# Mutating a nanobody against a nucleotidyltransferase domain

The starting design is a 124-residue nanobody whose three binding loops, CDR1 to CDR3, sit against a nucleotidyltransferase domain-containing protein from an Alphaproteobacteria bacterium. All structures and binding effects here are model predictions, not experimental findings.

Target sequence: MMVEPNRYEDQPFGLPPLTIDNIRRFLMGWPEIERIEIFGSRAMGNYRYNSDIDICVWGEAIDPDLFSRIRSGLQDLPIPYKIDVVQYETISHPPFKAHIDEHGVDFFKALKMGRGE

Starting nanobody: QVKLEESGGGLVQAGGSLRLSCAASERSVSDNIMAWFRQAPGAEREFVAVIGWNGEHAYYADSVKGRFTISRDNAKVTVYLQMNNLKREDTAVYFCAVKKRVGYVGRPEEYDYWGQGTQVTVSS

Predicted complex (target, then binder):
């Protein structure tokens, strides 16, 4: 079975520019966010065209209510992708935390490499 | 080049109020994080307040919480700082700043554009 080719392989995380812009504009609404990384297949480069977007959020000022609002807002974006969101400070599973430490890619740093502002 | 232009500073008695404005020259900054910092003579530039691009989320230094309010008008590409119950320790040059990415809001090196500043002097 042939996997559909990714039309956006030259873009950050293999995602359409409009998807990237929707995520970026949303994140810029939350000054409590200290850091954002993409992890999982889109960070490692082994994604399929329809792979989920796995996002890790850092912020000591982000309590559970605020995190829930950030996660829901990201999941409600008008994009054709499922977004999975975790908060780094609340991860209790050491191998999962280590996975993010090893493979996570800073979202904004990658945008500079791929978009040039 | 993005230009940020602060206004609204001046001399005010303790307990008084001032409203600072900062207008950006480019609409491109309207979807960025905007902040106010201040610098007293001989001191380092210190964080005052920050607001997210859509105006719904703001964060304040402890020293100004409850007295200062940051707001923004994206149609005018302008950020405001309403300063109430001013104290002598609020005397400083106030700077607006823009960051193009998330990060630590209290670190001046995280900000990409800066205004030239407006003086606020609080007298007894």
């Amino acid at each position: 079975m042939m996997v559909e080719p990714n039309r956006y392989e030259d873009q950050p995380f293999g995602l359409p520019p409009l998807t990237i812009d929707n995520i970026r504009r949303f994140l810029m609404g939350w000054p409590e966010i200290e850091r954002i990384e993409i992890f999982g297949s889109r960070a490692m480069g082994n994604y399929r065209y329809n792979s989920d977007i796995d996002i890790c959020v850092w912020g000591e000022a982000i309590d559970p209510d605020l995190f829930s609002r950030i996660r829901s807002g990201l999941q409600d974006l008008p994009i054709p992708y499922k977004i999975d969101v975790v908060q780094y400070e609340t991860i209790s599973h050491p191998p999962f935390k280590a996975h993010i430490d090893e493979h996570g890619v800073d979202f904004f740093k990658a945008l500079k490499m791929g978009r040039g502002e | 080049q993005v230009k940020l232009e602060e206004s609204g500073g001046g001399l005010v008695q303790a307990g008084g109020s001032l409203r600072l404005s900062c207008a950006a020259s480019e609409r491109s900054v309207s979807d960025n994080i905007m902040a106010w910092f201040r610098q007293a003579p001989g001191a380092e530039r210190e964080f005052v307040a920050v607001i997210g691009w859509n105006g719904e989320h703001a964060y304040y230094a402890d020293s100004v919480k409850g007295r200062f309010t940051i707001s923004r008008d994206n149609a005018k590409v302008t950020v405001y700082l309403q300063m109430n119950n001013l104290k002598r320790e609020d005397t400083a040059v106030y700077f607006c700043a823009v960051k193009k990415r998330v990060g630590y809001v209290g670190r001046p090196e995280e900000y990409d554009y800066w205004g030239q500043g407006t003086q606020v002097t609080v007298s007894s």

Numbering is sequential along each chain and follows no antibody scheme. The site runs from a target helix (Arg24 to Gly29) through a loop (Trp30 to Ile33) into a strand (Glu34 and Arg35), with Phe108 on another helix.

The nanobody's CDR1 and CDR2 cover the first helix and the loop, with Trp53 hydrogen bonding to the helix backbone. CDR3 takes the strand side, where its Val102 nestles against target Leu27, Ile33, Arg35 and Phe108. Every mutation is in the nanobody, and each mutant is built on and compared with the best design so far, the current lead.

## Y104K

Tyr104 in CDR3 rests against target Glu34. Following Y104K, predicted binding is enhanced, and the mutant becomes the current lead.

Lysine keeps that contact, although nanobody Asp31 now lies near the like-charged target Asp21. No salt bridge to Glu34 appears, so a slimmer, more flexible side chain may simply fit better than the ring.

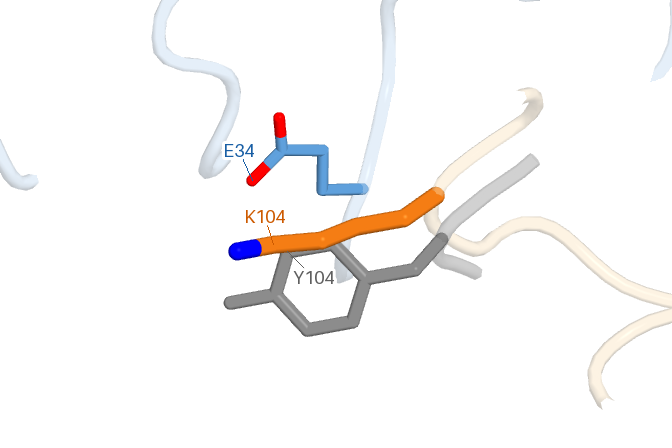
Y104K beside target Glu34, with the old side chain gray, the new one orange and target residues blue. These views use one predicted model apiece and draw its polar contacts as dashes; the description keeps to bonds found in a majority of the models.

## D31E

In the current lead, Asp31 of CDR1 forms salt bridges with target Arg24 and Arg25. With D31E, the modelled complex is about equally stable, so aspartate stays.

Glutamate avoids target Asp21 and keeps the Arg24 bridge, but only leans on Arg25. Nanobody Arg101 also loses a hydrogen bond to the backbone of target Met113. These small changes may cancel.

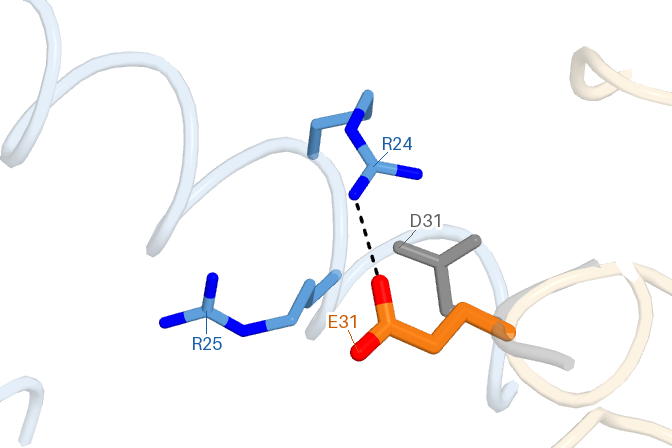
D31E with target Arg24 and Arg25.

## I51N

Ile51 in CDR2 only grazes target Pro31. I51N neither helps nor hurts predicted binding and is not kept.

Asparagine is just as peripheral, which probably explains the tolerance. Nanobody Arg101 again loses its bond to target Met113, at no evident cost.

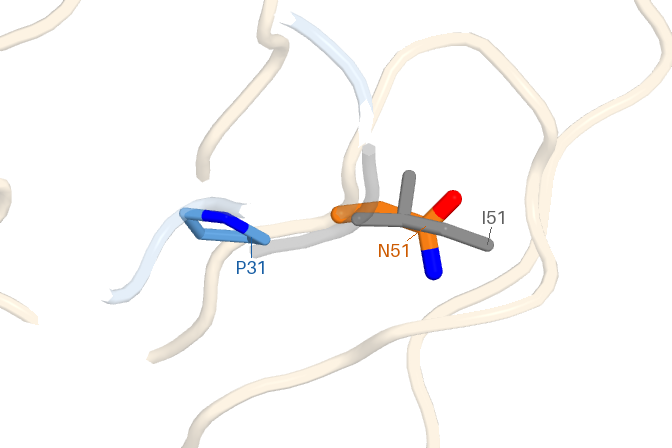
I51N near target Pro31.

## G103I

Gly103 in CDR3 lightly brushes target Pro31, Ile33 and Glu34. The consequence of G103I for complex formation is a large predicted loss, and glycine stays.

The mutant cannot be placed reliably on the target, so there are no new contacts to read. A branched side chain may crowd this close approach, or the loop may need a backbone shape that favors glycine.

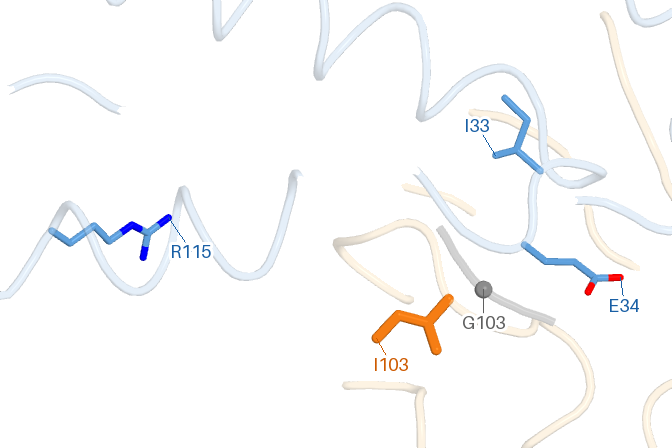
G103I with target Ile33, Glu34 and Arg115.

## I33M

The nanobody's Ile33, in CDR1, lies against target Met28. Following I33M, predicted binding is greatly enhanced, and this becomes the current lead.

Methionine holds Met28 and also reaches target Pro31. Its longer, unbranched chain probably fills the nonpolar space between helix and loop more completely. Meanwhile, nanobody Asp31 moves clear of target Asp21 and stops packing against Arg25, and the bond from nanobody Arg101 to target Met113 disappears.

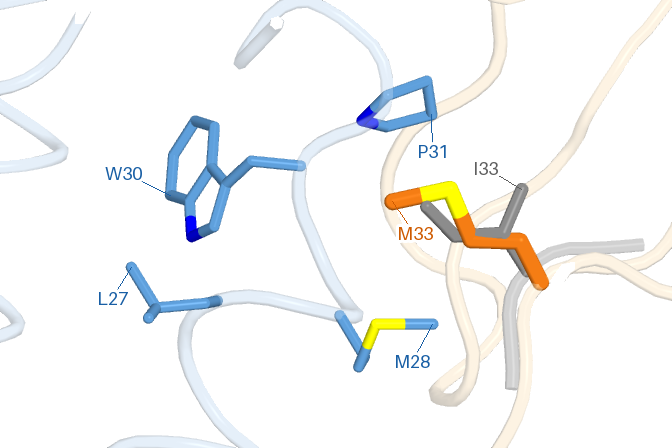
I33M among target Leu27, Met28, Trp30 and Pro31.

## Y111R

Tyr111 in CDR3 makes no persistent contact with the target. With Y111R, the modelled complex is much less stable, and the mutant is dropped.

Arginine makes no lasting contact either. Nanobody Asp31, Asn32 and Lys100 gain hydrogen bonds to target Arg24, while nanobody Val105 loses its hold on target Pro31. The effect looks indirect: tyrosine may support the shape of CDR3.

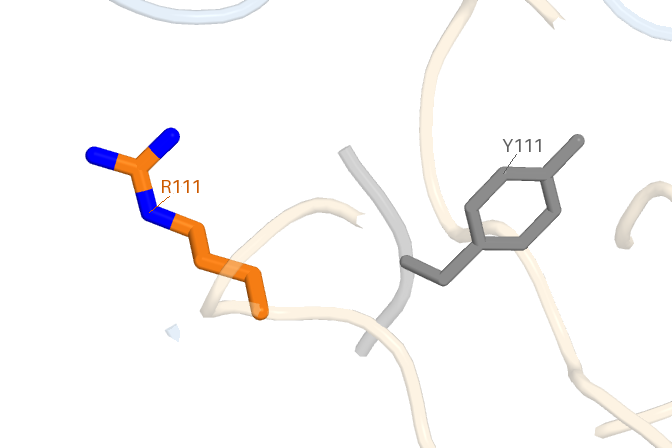
Y111R, with the old binder laid onto the new pose and no target residue close enough to draw.

## N32D

Asn32 in CDR1 makes only glancing contact with target Met28. N32D leaves predicted binding about where it was, so asparagine remains.

Aspartate does form a salt bridge with target Arg24. The cost of stripping water from the charges may offset their attraction.

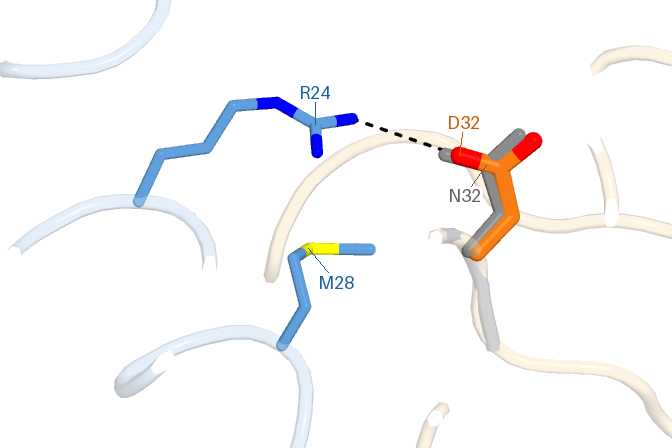
N32D with target Arg24 and Met28.

## R101M

Arg101 in CDR3 lies against target Phe108. R101M makes no appreciable difference to predicted complex formation and is not carried forward.

Methionine preserves the contact, suggesting that a long aliphatic chain matters more here than charge. Elsewhere, nanobody His57 gains contacts with target Pro31 and Glu32, including a hydrogen bond to the latter, while nanobody Asp31 loses its bridge to target Arg25.

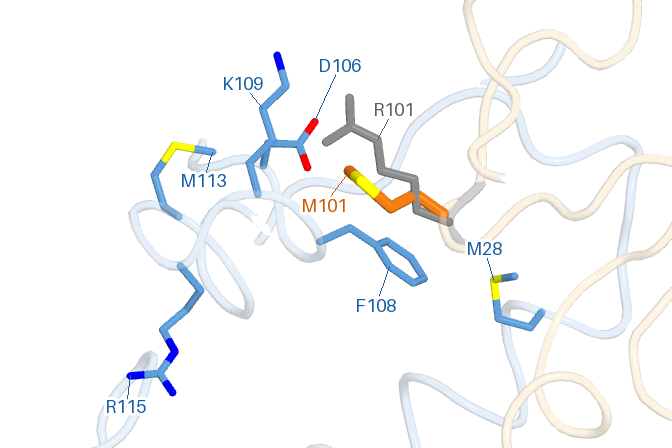
R101M with target Phe108 and neighbors including Met28, Lys109 and Met113.

## V105Q and Y111H

In CDR3, Val105 sits on target Pro31, while Tyr111 has no steady partner on the target. Following V105Q and Y111H together, predicted binding is reduced, and neither is kept.

Gln105 trades nonpolar packing for a hydrogen bond to the Pro31 backbone, and His111 still finds no partner. Lost packing or altered loop support could be responsible, and the pair cannot separate them.

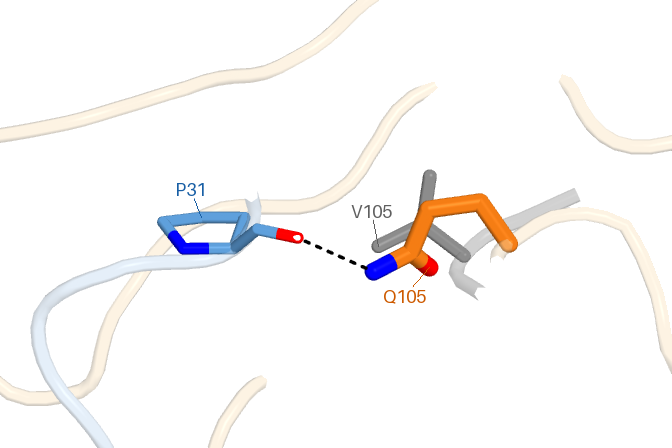
V105Q beside target Pro31.

## H57R and K100E

His57 in CDR2 rests on target Trp30, and Lys100 in CDR3 skims target Met28, Phe108 and Met113. With H57R and K100E, the modelled complex is more stable, and both enter the current lead.

Arg57 keeps Trp30 and adds packing and a salt bridge with target Glu32, despite the nearby positive charge of target Arg69. The backbone of Glu100 hydrogen bonds to target Arg24, as does nanobody Asn32. Either set of contacts could contribute to the gain.

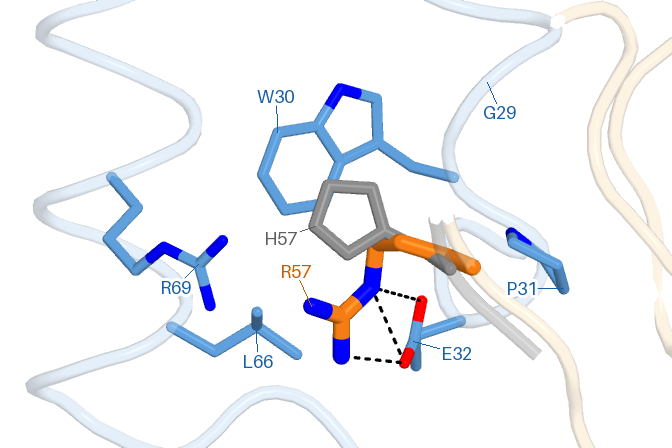
H57R with target Trp30, Glu32, Arg69 and their neighbors.

## K104L

Lys104 in CDR3 lies against target Glu34. K104L neither helps nor hurts predicted binding, so lysine stays.

Leucine makes the same contact without a charge. This suggests that the earlier gain over tyrosine owes more to shape than to electrostatics.

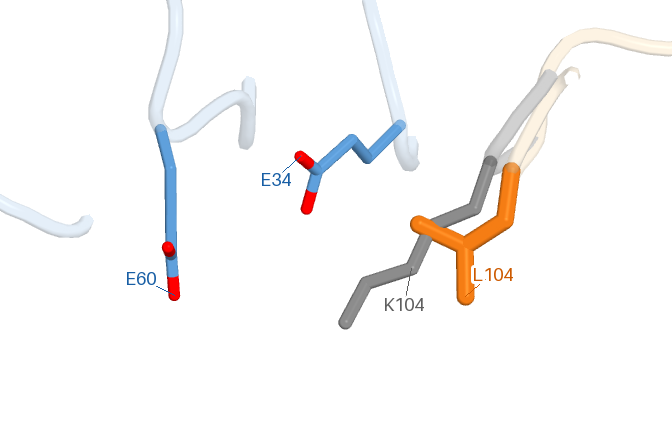
K104L with target Glu34 and Glu60.

## W53Y

Trp53 in CDR2 covers target Arg25 and Met28 and hydrogen bonds to the backbone of each. For W53Y, the predicted effect on complex formation is negligible, and tryptophan is retained.

Tyrosine loses the Arg25 hydrogen bond but keeps the packing and the main-chain bond to Met28, and adds contact with target Gly29. Either ring seems able to cover this part of the helix.

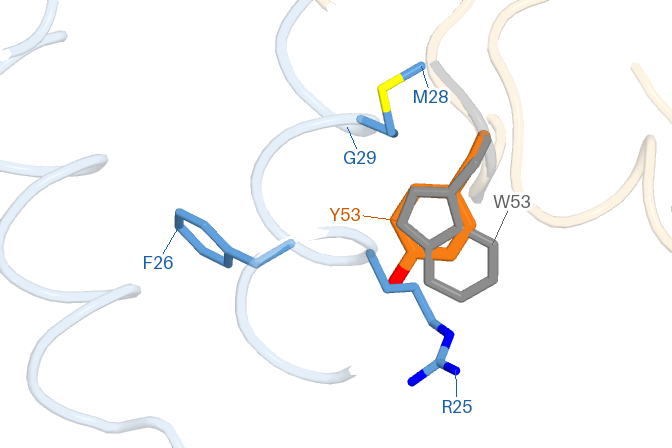
W53Y against target Arg25, Phe26, Met28 and Gly29.

## R57G

Arg57 in CDR2 packs against target Trp30 and forms a salt bridge with target Glu32. Following R57G, predicted binding is reduced, so arginine stays.

Glycine gives up both and merely grazes target Gly29 and Pro31. The side chain appears to be worth more than any repulsion from target Arg69, though glycine may also loosen the loop.

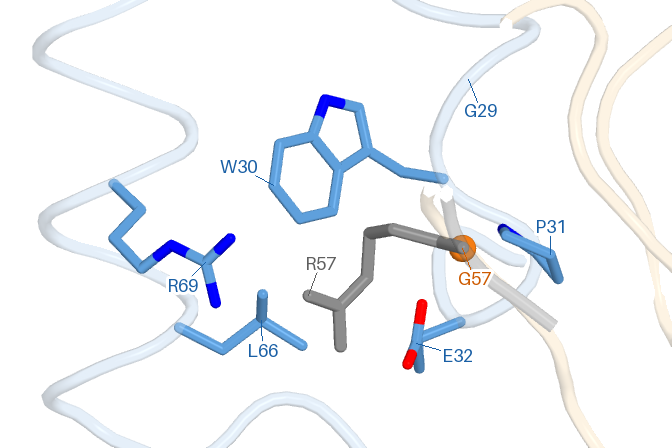
R57G with target Gly29, Trp30, Pro31, Glu32, Leu66 and Arg69.

## R101Y and V105T

In CDR3, Arg101 contacts target Phe108 and Val105 contacts target Pro31. With R101Y and V105T, the modelled complex is less stable, and both are dropped.

Tyr101 keeps Phe108 and adds target Lys112, and Thr105 still sits on Pro31. However, nanobody Gly103 loses a main-chain hydrogen bond to target Ile33. Either mutation might have nudged CDR3 out of position.

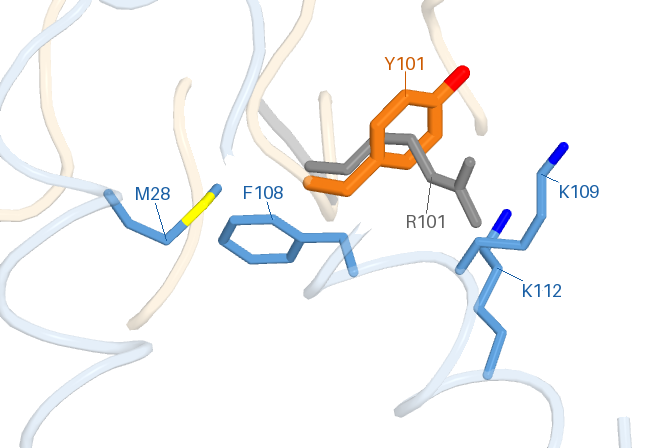
R101Y with target Met28, Phe108, Lys109 and Lys112.

## N32F and E100K

Asn32 in CDR1 and the backbone of Glu100 in CDR3 both hydrogen bond to target Arg24. Together, N32F and E100K neither help nor hurt predicted binding, and the current lead stands.

Both bonds vanish. Phe32 only brushes target Arg24 and Met28, and Lys100 skims target Met28 and Phe108. Those bonds therefore seem dispensable, hinting that Arg57 supplied the earlier paired gain, although Phe32 complicates the comparison.

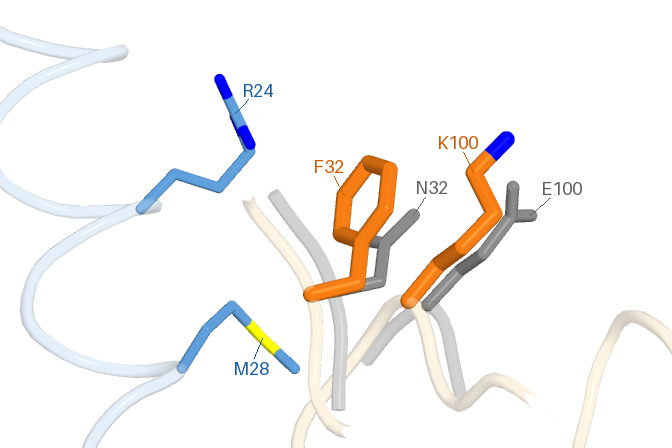
N32F and E100K near target Arg24 and Met28.

## The final design

The best design carries I33M, H57R, K100E and Y104K. It is predicted to bind far better than the starting nanobody, with a confidently modelled interface.

Final nanobody: QVKLEESGGGLVQAGGSLRLSCAASERSVSDNMMAWFRQAPGAEREFVAVIGWNGERAYYADSVKGRFTISRDNAKVTVYLQMNNLKREDTAVYFCAVKERVGKVGRPEEYDYWGQGTQVTVSS

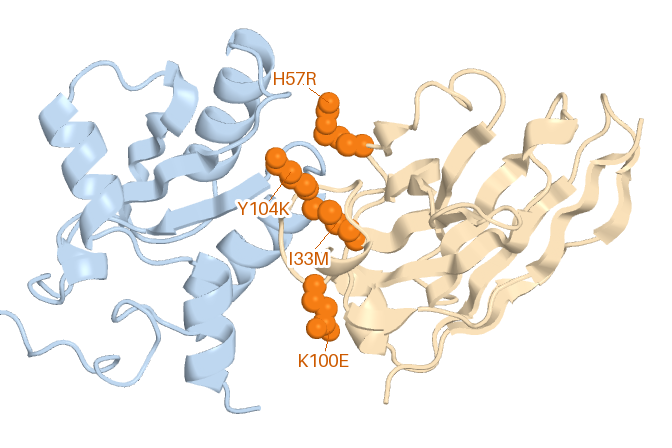
The whole final complex, with the target pale blue, the nanobody pale orange and side chains that differ from the start as orange spheres.

## What this target wants

The predictions favor nonpolar coverage of target Met28 and Pro31, above all by a flexible methionine at nanobody position 33. They also favor arginine at 57, spanning target Trp30 and Glu32. Tryptophan or tyrosine serves at 53 against the helix, and Val102, though never varied, remains seated against target Leu27, Ile33, Arg35 and Phe108.

Nanobody position 104 does better with lysine than tyrosine, and leucine serves as well as lysine. Position 101 accepts arginine or methionine. Adding polar contacts to target Arg24 brings no clear predicted benefit.

The main thing to avoid is disturbing CDR3. The predictions favor keeping Gly103, whose backbone bonds to target Ile33, and Tyr111, despite its lack of steady target contact. Val105 is also the safer choice, although its polar replacements were tried only alongside other mutations.